The target was a bacterial PABS domain-containing protein.

Target sequence: MDILIGTKVLEEVVSSINGKVRVIKSLGLGTYIQVEGLTQSGGVVYEVWKSTLKKLKNSKILKLKNGLVLGLGGGSAAKLVRKYWPQAKITGVDIDPVMVEMGKKYMGLEEQGIEIVIMDAEKFLSNNEVRGTKYDLILVDLYVGYEVPEKFLSENYIQLVRTVLASGGIAIFNRLYYGEKRPEAMRFAAKLEAVFPKVKYFHPEANVMFLCYN

Starting minibinder sequence: DEELRQNNYVALRQYEAQIGEVLTAAGQGDPEAIERLEEILRNIAITRQQIAEIDKANGLPSSDDD

This is the structural model for those sequences.
């Protein structure tokens, strides 16, 4: 694949956790990371987070000292947090070191000063709860392809996220919102509303973002 | 409107996946895969233009960042 066609595979590698991982640079799409043929970082995923975080930054309601990204992937969301809150402390959690390495190599993740933790998100939140750390902003993006693993859809997991959210903090949950994904997202929204005192909805591109206030 | 704009973004996601489907064969020189890749790239350009036109018609500012 060469520059004449406007598309190039930068690297292809197999992850024991995610399977086949491919980094693609394409005219009109930029650089993005696919897992088993489905985009996990960059591309439209980056634009969804950009629209969401720019809106939050422009509202000026959040003073961000300590941020957490659950499902760091190639770092799209974490880069945007750094862009809009240059002084924030940012922790990024991902179970798959291959995704993080591709983000470092090709997506500018290395330069962002992110504290990277290779760990299951549920285990991280359980350990962090014991240590008493609180976050002003938590971004949750735990998709594998077009699905979120069942354990991350439970009220127990949602409650774990809330327990590490600082007073006045915001947790943002990302869900696909088109076709049959719409009722799935709204069933999840009901669980969020059962846990958080206030949930706002934002519909960037083809997603719904649930802004959950503590 | 918002539904038309949303449908264009769904299409862009589909094009992301379709590129992945043909890249191996296109990189090996398969002429049908190369032709398919070029078609996908043209469709991306058209879809980006349609989104920009929708945003302009609705008075929305450019999505370019700082």
């Amino acid at each position: 694949m060469d520059i004449l066609i406007g598309t190039k595979v930068l690297e292809e590698v197999v992850s024991s956790i995610n399977g086949k991982v491919r980094v693609i640079k394409s005219l009109g799409l930029g650089t993005y990371i696919q897992v088993e043929g489905l985009t996990q970082s960059g591309g439209v995923v980056y634009e969804v987070w950009k629209s969401t975080l720019k809106k939050l930054k422009n509202s000026k309601i959040l003073k961000l000292k300590n941020g957490l990204v659950l499902g760091l992937g190639g770092g799209s969301a974490a880069k945007l947090v750094r862009k809009y809150w240059p002084q924030a402390k940012i922790t990024g959690v991902d179970i798959d070191p291959v995704m993080v390495e591709m983000g470092k190599k090709y997506m500018g993740l290395e330069e962002q000063g992110i504290e990277i933790v290779i760990m299951d998100a549920e285990k991280f939140l359980s350990n962090n709860e014991v240590r008493g750390t609180k976050y002003d902003l938590i971004l949750v993006d735990l998709y594998v392809g077009y699905e979120v693993p069942e354990k991350f859809l439970s009220e127990n997991y949602i409650q774990l996220v809330r327990t590490v959210l600082a007073s006045g903090g915001i947790a943002i949950f990302n869900r696909l919102y088109y076709g049959e994904k719409r009722p799935e997202a709204m069933r999840f929204a009901a669980k969020l509303e059962a846990v958080f005192p206030k949930v706002k909805y934002f519909h960037p591109e083809a997603n719904v973002m649930f802004l959950c206030y503590n | 409107d918002e539904e038309l704009r949303q449908n264009n973004y769904v299409a862009l996601r589909q094009y992301e996946a379709q590129i992945g489907e043909v890249l191996t064969a296109a990189g090996q020189g398969d002429p049908e895969a190369i032709e398919r890749l070029e078609e996908i790239l043209r469709n991306i350009a058209i879809t980006r233009q349609q989104i920009a036109e929708i945003d302009k018609a609705n008075g929305l500012p450019s999505s370019d960042d700082d």

All structures described here were computed models of the complex, and every binding outcome was predicted from them rather than measured.

Predicted binding improved with the first candidate, p.Gln6His, in helix 1 of the binder. Gln6 had hydrogen-bonded to the backbone of target Tyr177 and rested against Ala206. Histidine kept the Ala206 contact, added packing against target Tyr178 and hydrogen-bonded to Arg182 instead. A ring that can both pack and hydrogen-bond probably suited this aromatic and polar patch, even though binder Glu16 lost a backbone hydrogen bond to target Tyr32. His6 was carried forward.

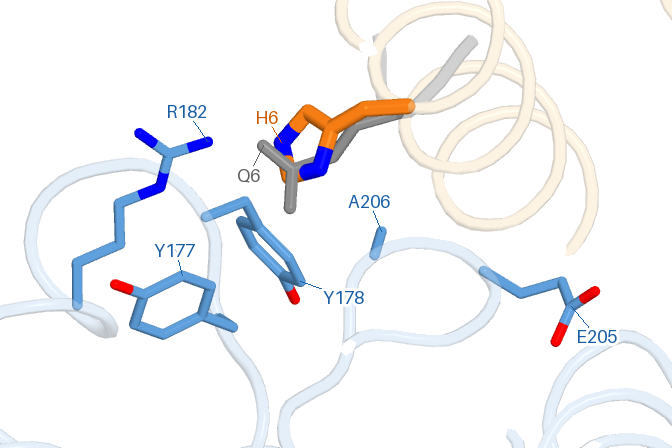
The p.Gln6His site, with the old side chain in gray, the new one in orange, and target residues including Tyr177, Tyr178, Arg182 and Ala206 in blue. The close-ups each come from a single predicted structure, whose polar contacts are dashed; only those that persist from model to model count as bonds in the text.

Checked in silico, p.Leu12Glu looked like a major downgrade from the best design so far. Leu12, in helix 1, had lain against target Val44, whereas the glutamate variant could not be placed on the target with confidence. The likely cost was putting a carboxylate, which prefers water, against a nonpolar side chain.

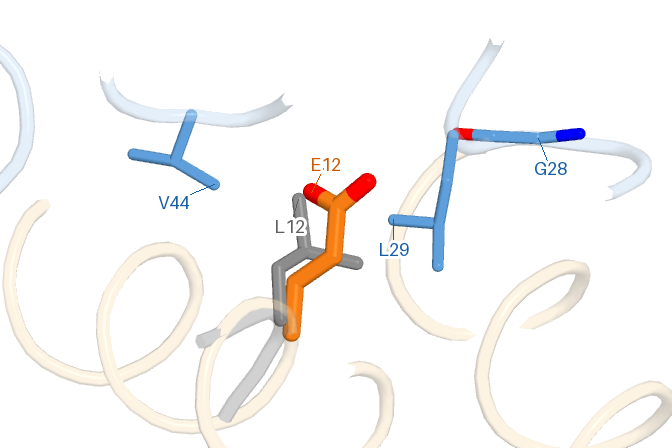
The p.Leu12Glu variant laid onto the earlier pose, near target Gly28, Leu29 and Val44.

Next came p.Leu23Glu, further along helix 1, and the result was a looser predicted binder than the best design so far. Leucine had reached target Thr7, Val9, Arg22 and Ile24, while glutamate retained only Val9. It formed no salt bridge with Arg22, so its charge presumably went uncompensated on a largely nonpolar strand surface.

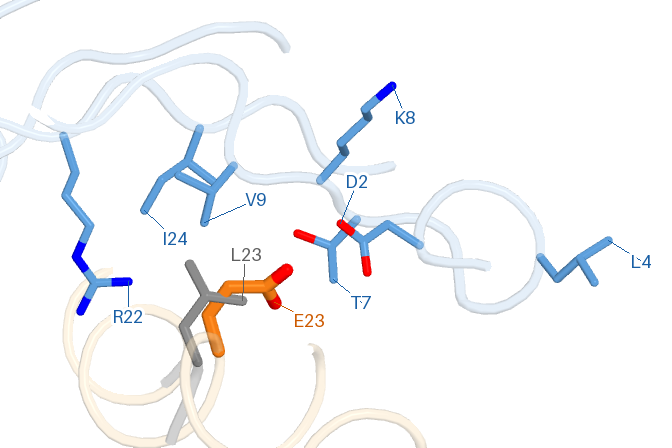
The p.Leu23Glu site with target Thr7, Val9, Arg22 and Ile24.

Introducing p.Glu16Leu into the binder sharply decreased its predicted affinity. From the middle of helix 1, Glu16 had fitted against target Leu29, Tyr32 and Thr39, hydrogen-bonding to Thr39 and the Val44 backbone, while its own backbone bonded to target Gln34. With leucine, no reliable binding arrangement emerged. A leucine side chain can pack but cannot accept hydrogen bonds, which suggested that this site depended on the carboxylate.

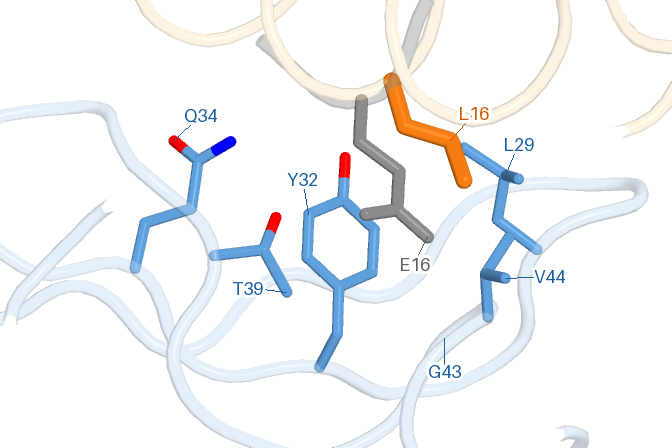
The p.Glu16Leu variant overlaid on the earlier pose, with target Leu29, Tyr32, Gln34, Thr39 and Val44.

Modelled binding worsened greatly with p.Arg5Ala. Near the start of helix 1, Arg5 had formed a salt bridge with target Glu205, and the alanine variant had no well-defined position on the target. Alanine has neither the reach nor the charge for that pairing, which may have anchored this end of the helix.

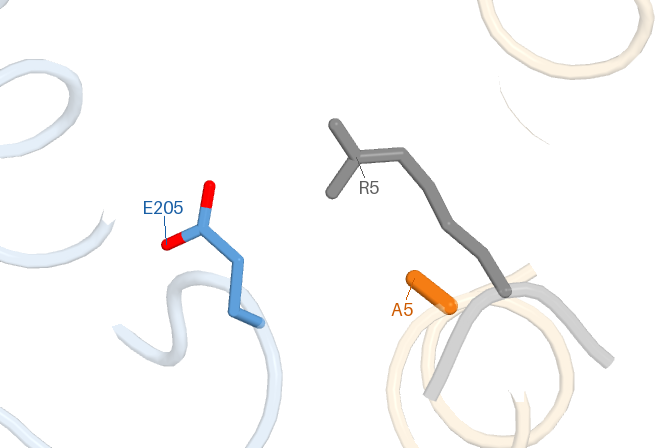
The p.Arg5Ala site beside target Glu205.

On computational testing, p.Ile19Phe came out as a large step down. Ile19 in helix 1 had only grazed target Thr7, Ser26, Leu29 and Tyr32, yet phenylalanine left the binding mode uncertain. Light contact need not mean spare room, and a rigid aromatic ring may have been too large for the gap.

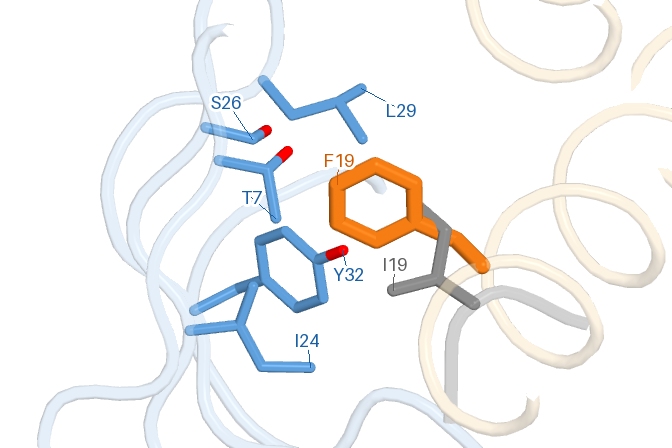
The p.Ile19Phe site among target Thr7, Ile24, Ser26, Leu29 and Tyr32.

The helix 2 candidate p.Leu37Gln was predicted to bind more loosely than the best design so far. Leu37 had leaned on target Leu4 in that design's model, while glutamine merely brushed Thr7. Trading a hydrophobic contact for a poorly engaged amide was the plausible cause, and leucine stayed.

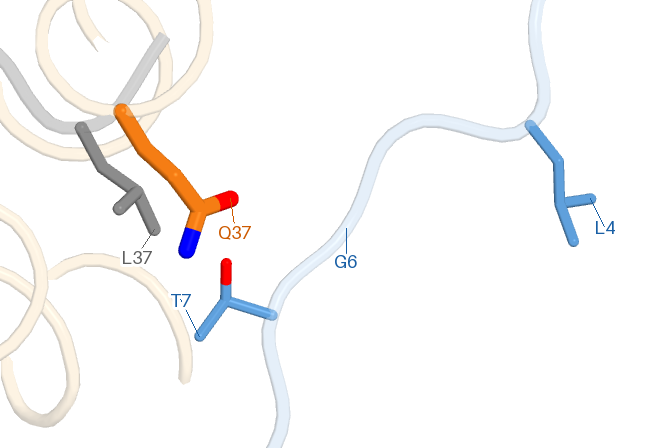
The p.Leu37Gln site with target Leu4, Gly6 and Thr7.

Putting p.Leu23Val into the binder increased its computed affinity. Valine touched only target Val9, giving up leucine's contacts with Thr7, Arg22 and Ile24. Elsewhere, binder Glu16 regained its backbone hydrogen bond to target Tyr32, and binder Leu37 settled against target Ile5, so the smaller side chain may have let the helices seat better. Glutamate here had also touched only Val9, which pointed to its charge as the earlier problem. Val23 joined His6 in the best design so far.

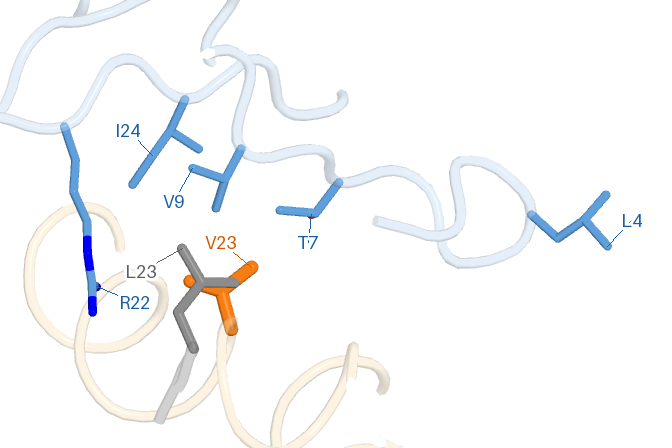
The p.Leu23Val site with target Thr7, Val9, Arg22 and Ile24.

Predicted binding held about level with p.Val23Ile. Isoleucine reached target Thr7 as well as Val9, and binder Leu37 picked up target Leu4, but binder Thr24 lost its hydrogen bond to target Arg22. These changes may have offset one another. Either beta-branched hydrophobic residue seemed acceptable, and valine was retained.

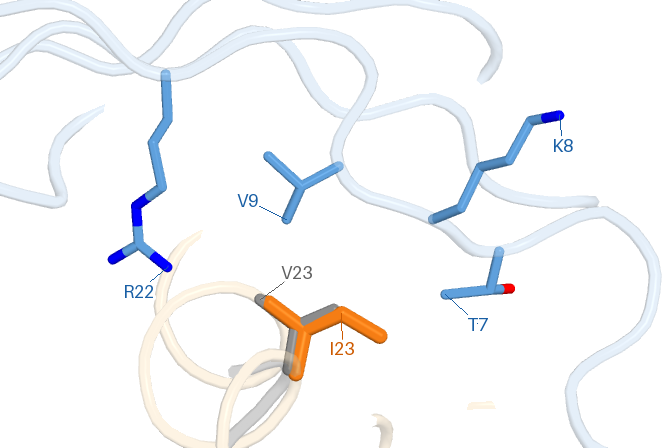
The p.Val23Ile site next to target Thr7, Lys8, Val9 and Arg22.

The reversion p.His6Gln looked like a downgrade in silico. Glutamine preserved the hydrogen bond to target Arg182 and the contact with Ala206 but no longer packed against Tyr178, and the bond from binder Thr24 to target Arg22 also disappeared. Since both residues could bond to Arg182, histidine's advantage more likely came from its ring meeting Tyr178.

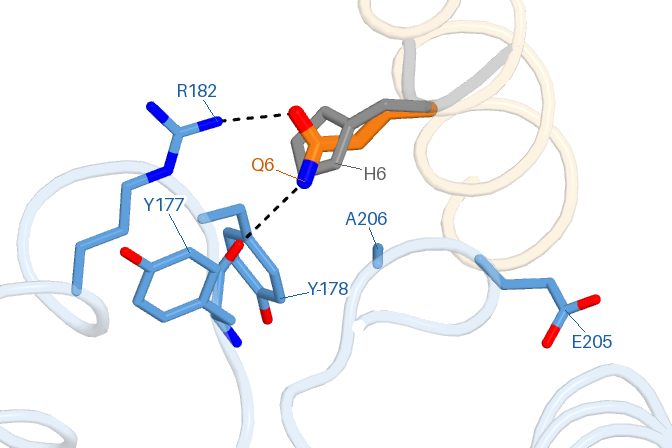
The p.His6Gln site with target Tyr177, Tyr178, Arg182 and Ala206.

With p.Thr24Gln, the binder was expected to be about as tight as the best design so far. Threonine, late in helix 1, had hydrogen-bonded to target Arg22, which glutamine only skimmed. That bond apparently contributed little, as is common when water can substitute for a polar partner. Thr24 stayed.

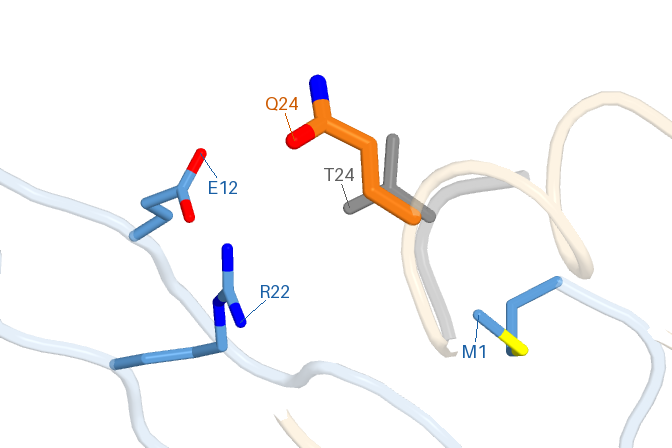
The p.Thr24Gln site near target Met1, Glu12 and Arg22.

Introducing p.Asp65Gln into the binder's C-terminal tail left its predicted affinity essentially unchanged. Neither aspartate nor glutamine kept a consistent contact with the target in these models, so removing the charge seemed to disturb nothing important. The substitution was not kept.

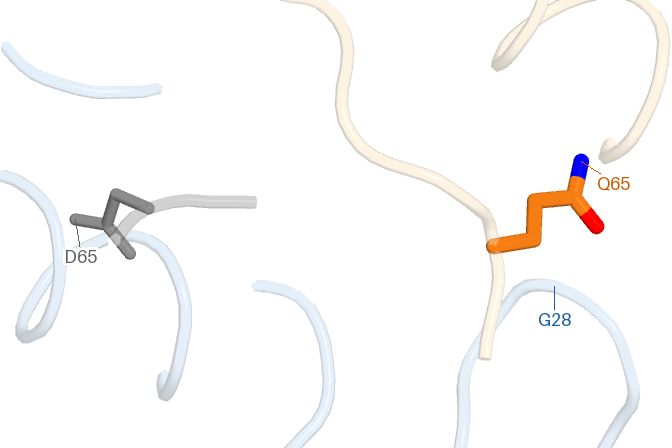
The p.Asp65Gln site, with the earlier binder laid onto the new pose and target Gly28 drawn.

Computed binding stayed much the same with p.Thr24Glu. The hydrogen bond to target Arg22 became a salt bridge, and binder Val23 gained packing against that arginine. However, the new carboxylate also sat near target Glu12, and repulsion between the acids may have cancelled any benefit. Threonine again remained.

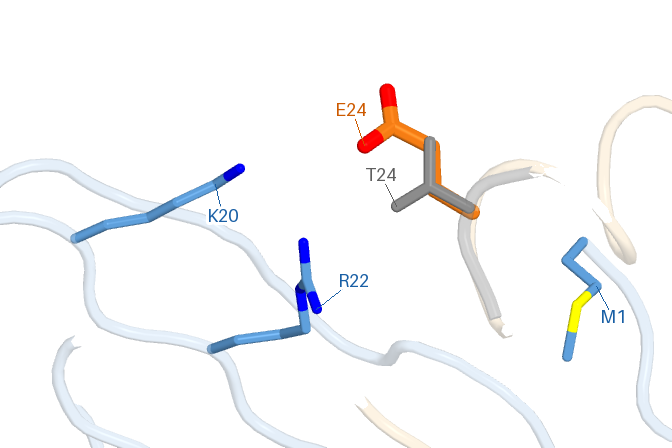
The p.Thr24Glu site with target Met1, Lys20 and Arg22.

Once modelled, p.Gly20Lys looked like a severe downgrade. Gly20 in helix 1 had hydrogen-bonded through its backbone to target Arg22, and the lysine variant yielded no trustworthy complex. Glycine probably allowed a close approach to the target's strands, where lysine would have added both bulk and a positive charge beside the arginine.

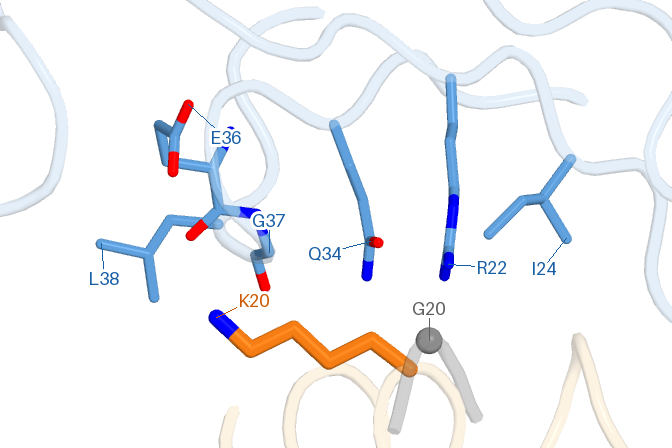
The p.Gly20Lys variant superimposed on the earlier pose, with target Arg22, Ile24, Gln34 and Gly37.

The next candidate, p.Asp65Glu, was predicted to bind about as tightly as the best design so far. Glutamate made a backbone hydrogen bond to target Lys50, where aspartate had lacked a stable partner. A bond from a presumably mobile tail may have been worth little, and Asp65 was left in place.

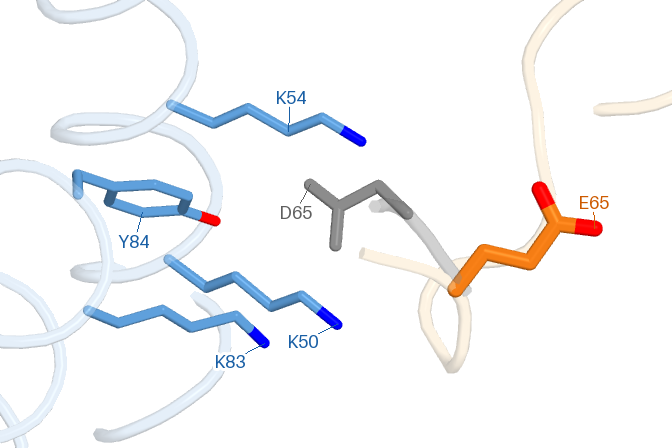
The p.Asp65Glu site near target Lys50, Lys54, Lys83 and Tyr84.

Bringing p.Arg13Tyr into helix 1 increased the binder's predicted affinity. Arginine had contacted target Val44 and hydrogen-bonded to Asn207. Tyrosine did both while also nestling against target Val45, Leu176, Tyr178 and Ala206, so its ring appeared to fill a mostly hydrophobic pocket without sacrificing the polar interaction. Nearby, binder His6 gained a hydrogen bond to the target Tyr177 backbone, and binder Leu12 reached target Leu29. Tyr13 was carried forward with His6 and Val23.

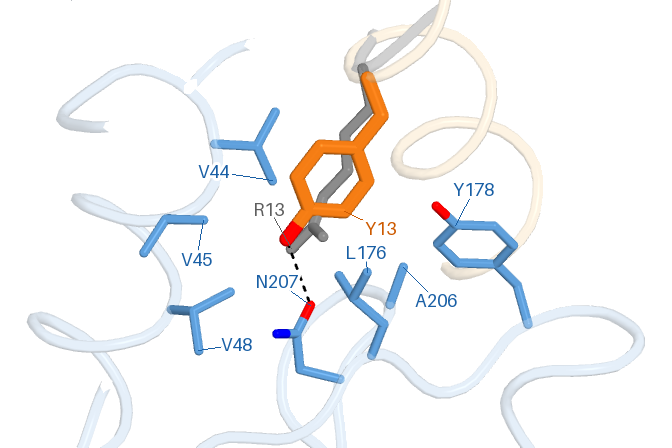
The p.Arg13Tyr site among target Val44, Val45, Leu176, Tyr178, Ala206 and Asn207.

Modelled binding held with p.Glu38Ser in helix 2. Both side chains made only glancing contact with target Ile5, consistent with a peripheral position. In the binder's tail, Asp64 took over a salt bridge to target Lys50 that Asp65 made in the best design so far, probably an even exchange. Glu38 was retained.

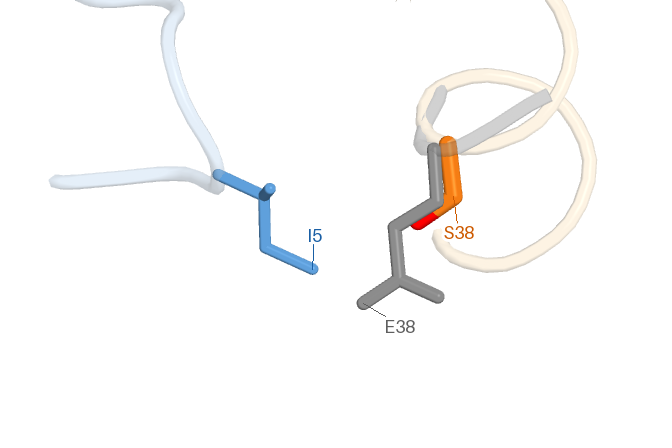
The p.Glu38Ser site beside target Ile5.

Evaluated in silico, p.Arg5Ile looked like a large downgrade. The salt bridge to target Glu205 vanished, isoleucine found no lasting partner, and the binder shifted on the target. Binder Asn7 now packed against target Glu205 and bonded to its backbone, and binder Tyr9 gained packing on target Glu47, but binder His6 lost its interactions with target Tyr177, Arg182 and Ala206. Together with the alanine result, this suggested that position 5 needed arginine's charge and reach, which hydrophobic bulk could not replace.

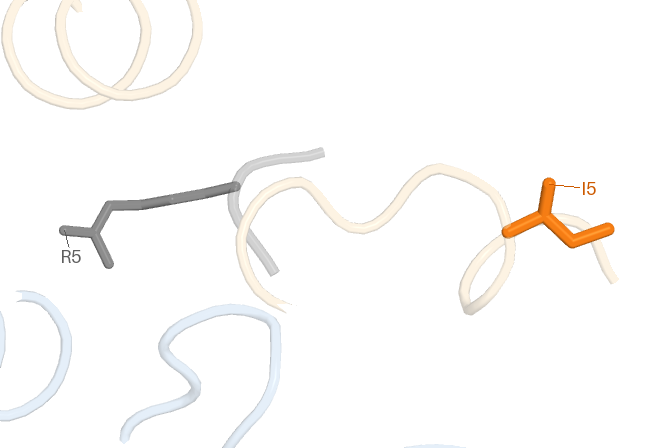
The p.Arg5Ile site, with the earlier binder laid onto the new pose and no target residue near enough to draw.

The best design overall was p.Gln6His/p.Arg13Tyr/p.Leu23Val. Its predicted binding was far better than that of the starting sequence, and its interface was modelled with confidence.

Final sequence: DEELRHNNYVALYQYEAQIGEVVTAAGQGDPEAIERLEEILRNIAITRQQIAEIDKANGLPSSDDD

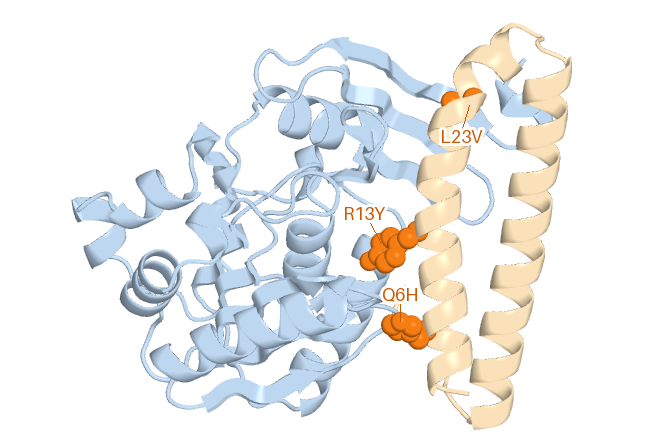
The whole final complex, with the target in pale blue, the binder in pale orange, and the side chains of binder His6, Tyr13 and Val23 as orange spheres.

Overall, the predictions favored a binder whose helix 1 carried most of the interface. They preferred arginine at position 5 to pair with target Glu205, histidine at 6 against target Tyr178 and Arg182, and tyrosine at 13 to fill the hydrophobic pocket while bonding to target Asn207. Further along, they favored leucine at 12 over target Val44, glutamate at 16 for hydrogen bonds to target Thr39 and the Val44 backbone, isoleucine at 19, glycine at 20, and valine or isoleucine at 23 against target Val9.

On helix 2, the models preferred hydrophobic leucine at 37 against the target's N-terminal segment. Binder Leu41, Ile44 and Arg48 also contacted the target, as did Tyr9 and Val10 on helix 1, but none of these was varied. The substitutions tried at binder positions 24, 38 and 65 made little predicted difference, even when they added a polar contact. What the predictions argued against was losing the charged side chain at 5 or 16, placing an acid at 12 or 23 or an amide at 37, and crowding position 19 with an aromatic ring or position 20 with a long, positively charged side chain.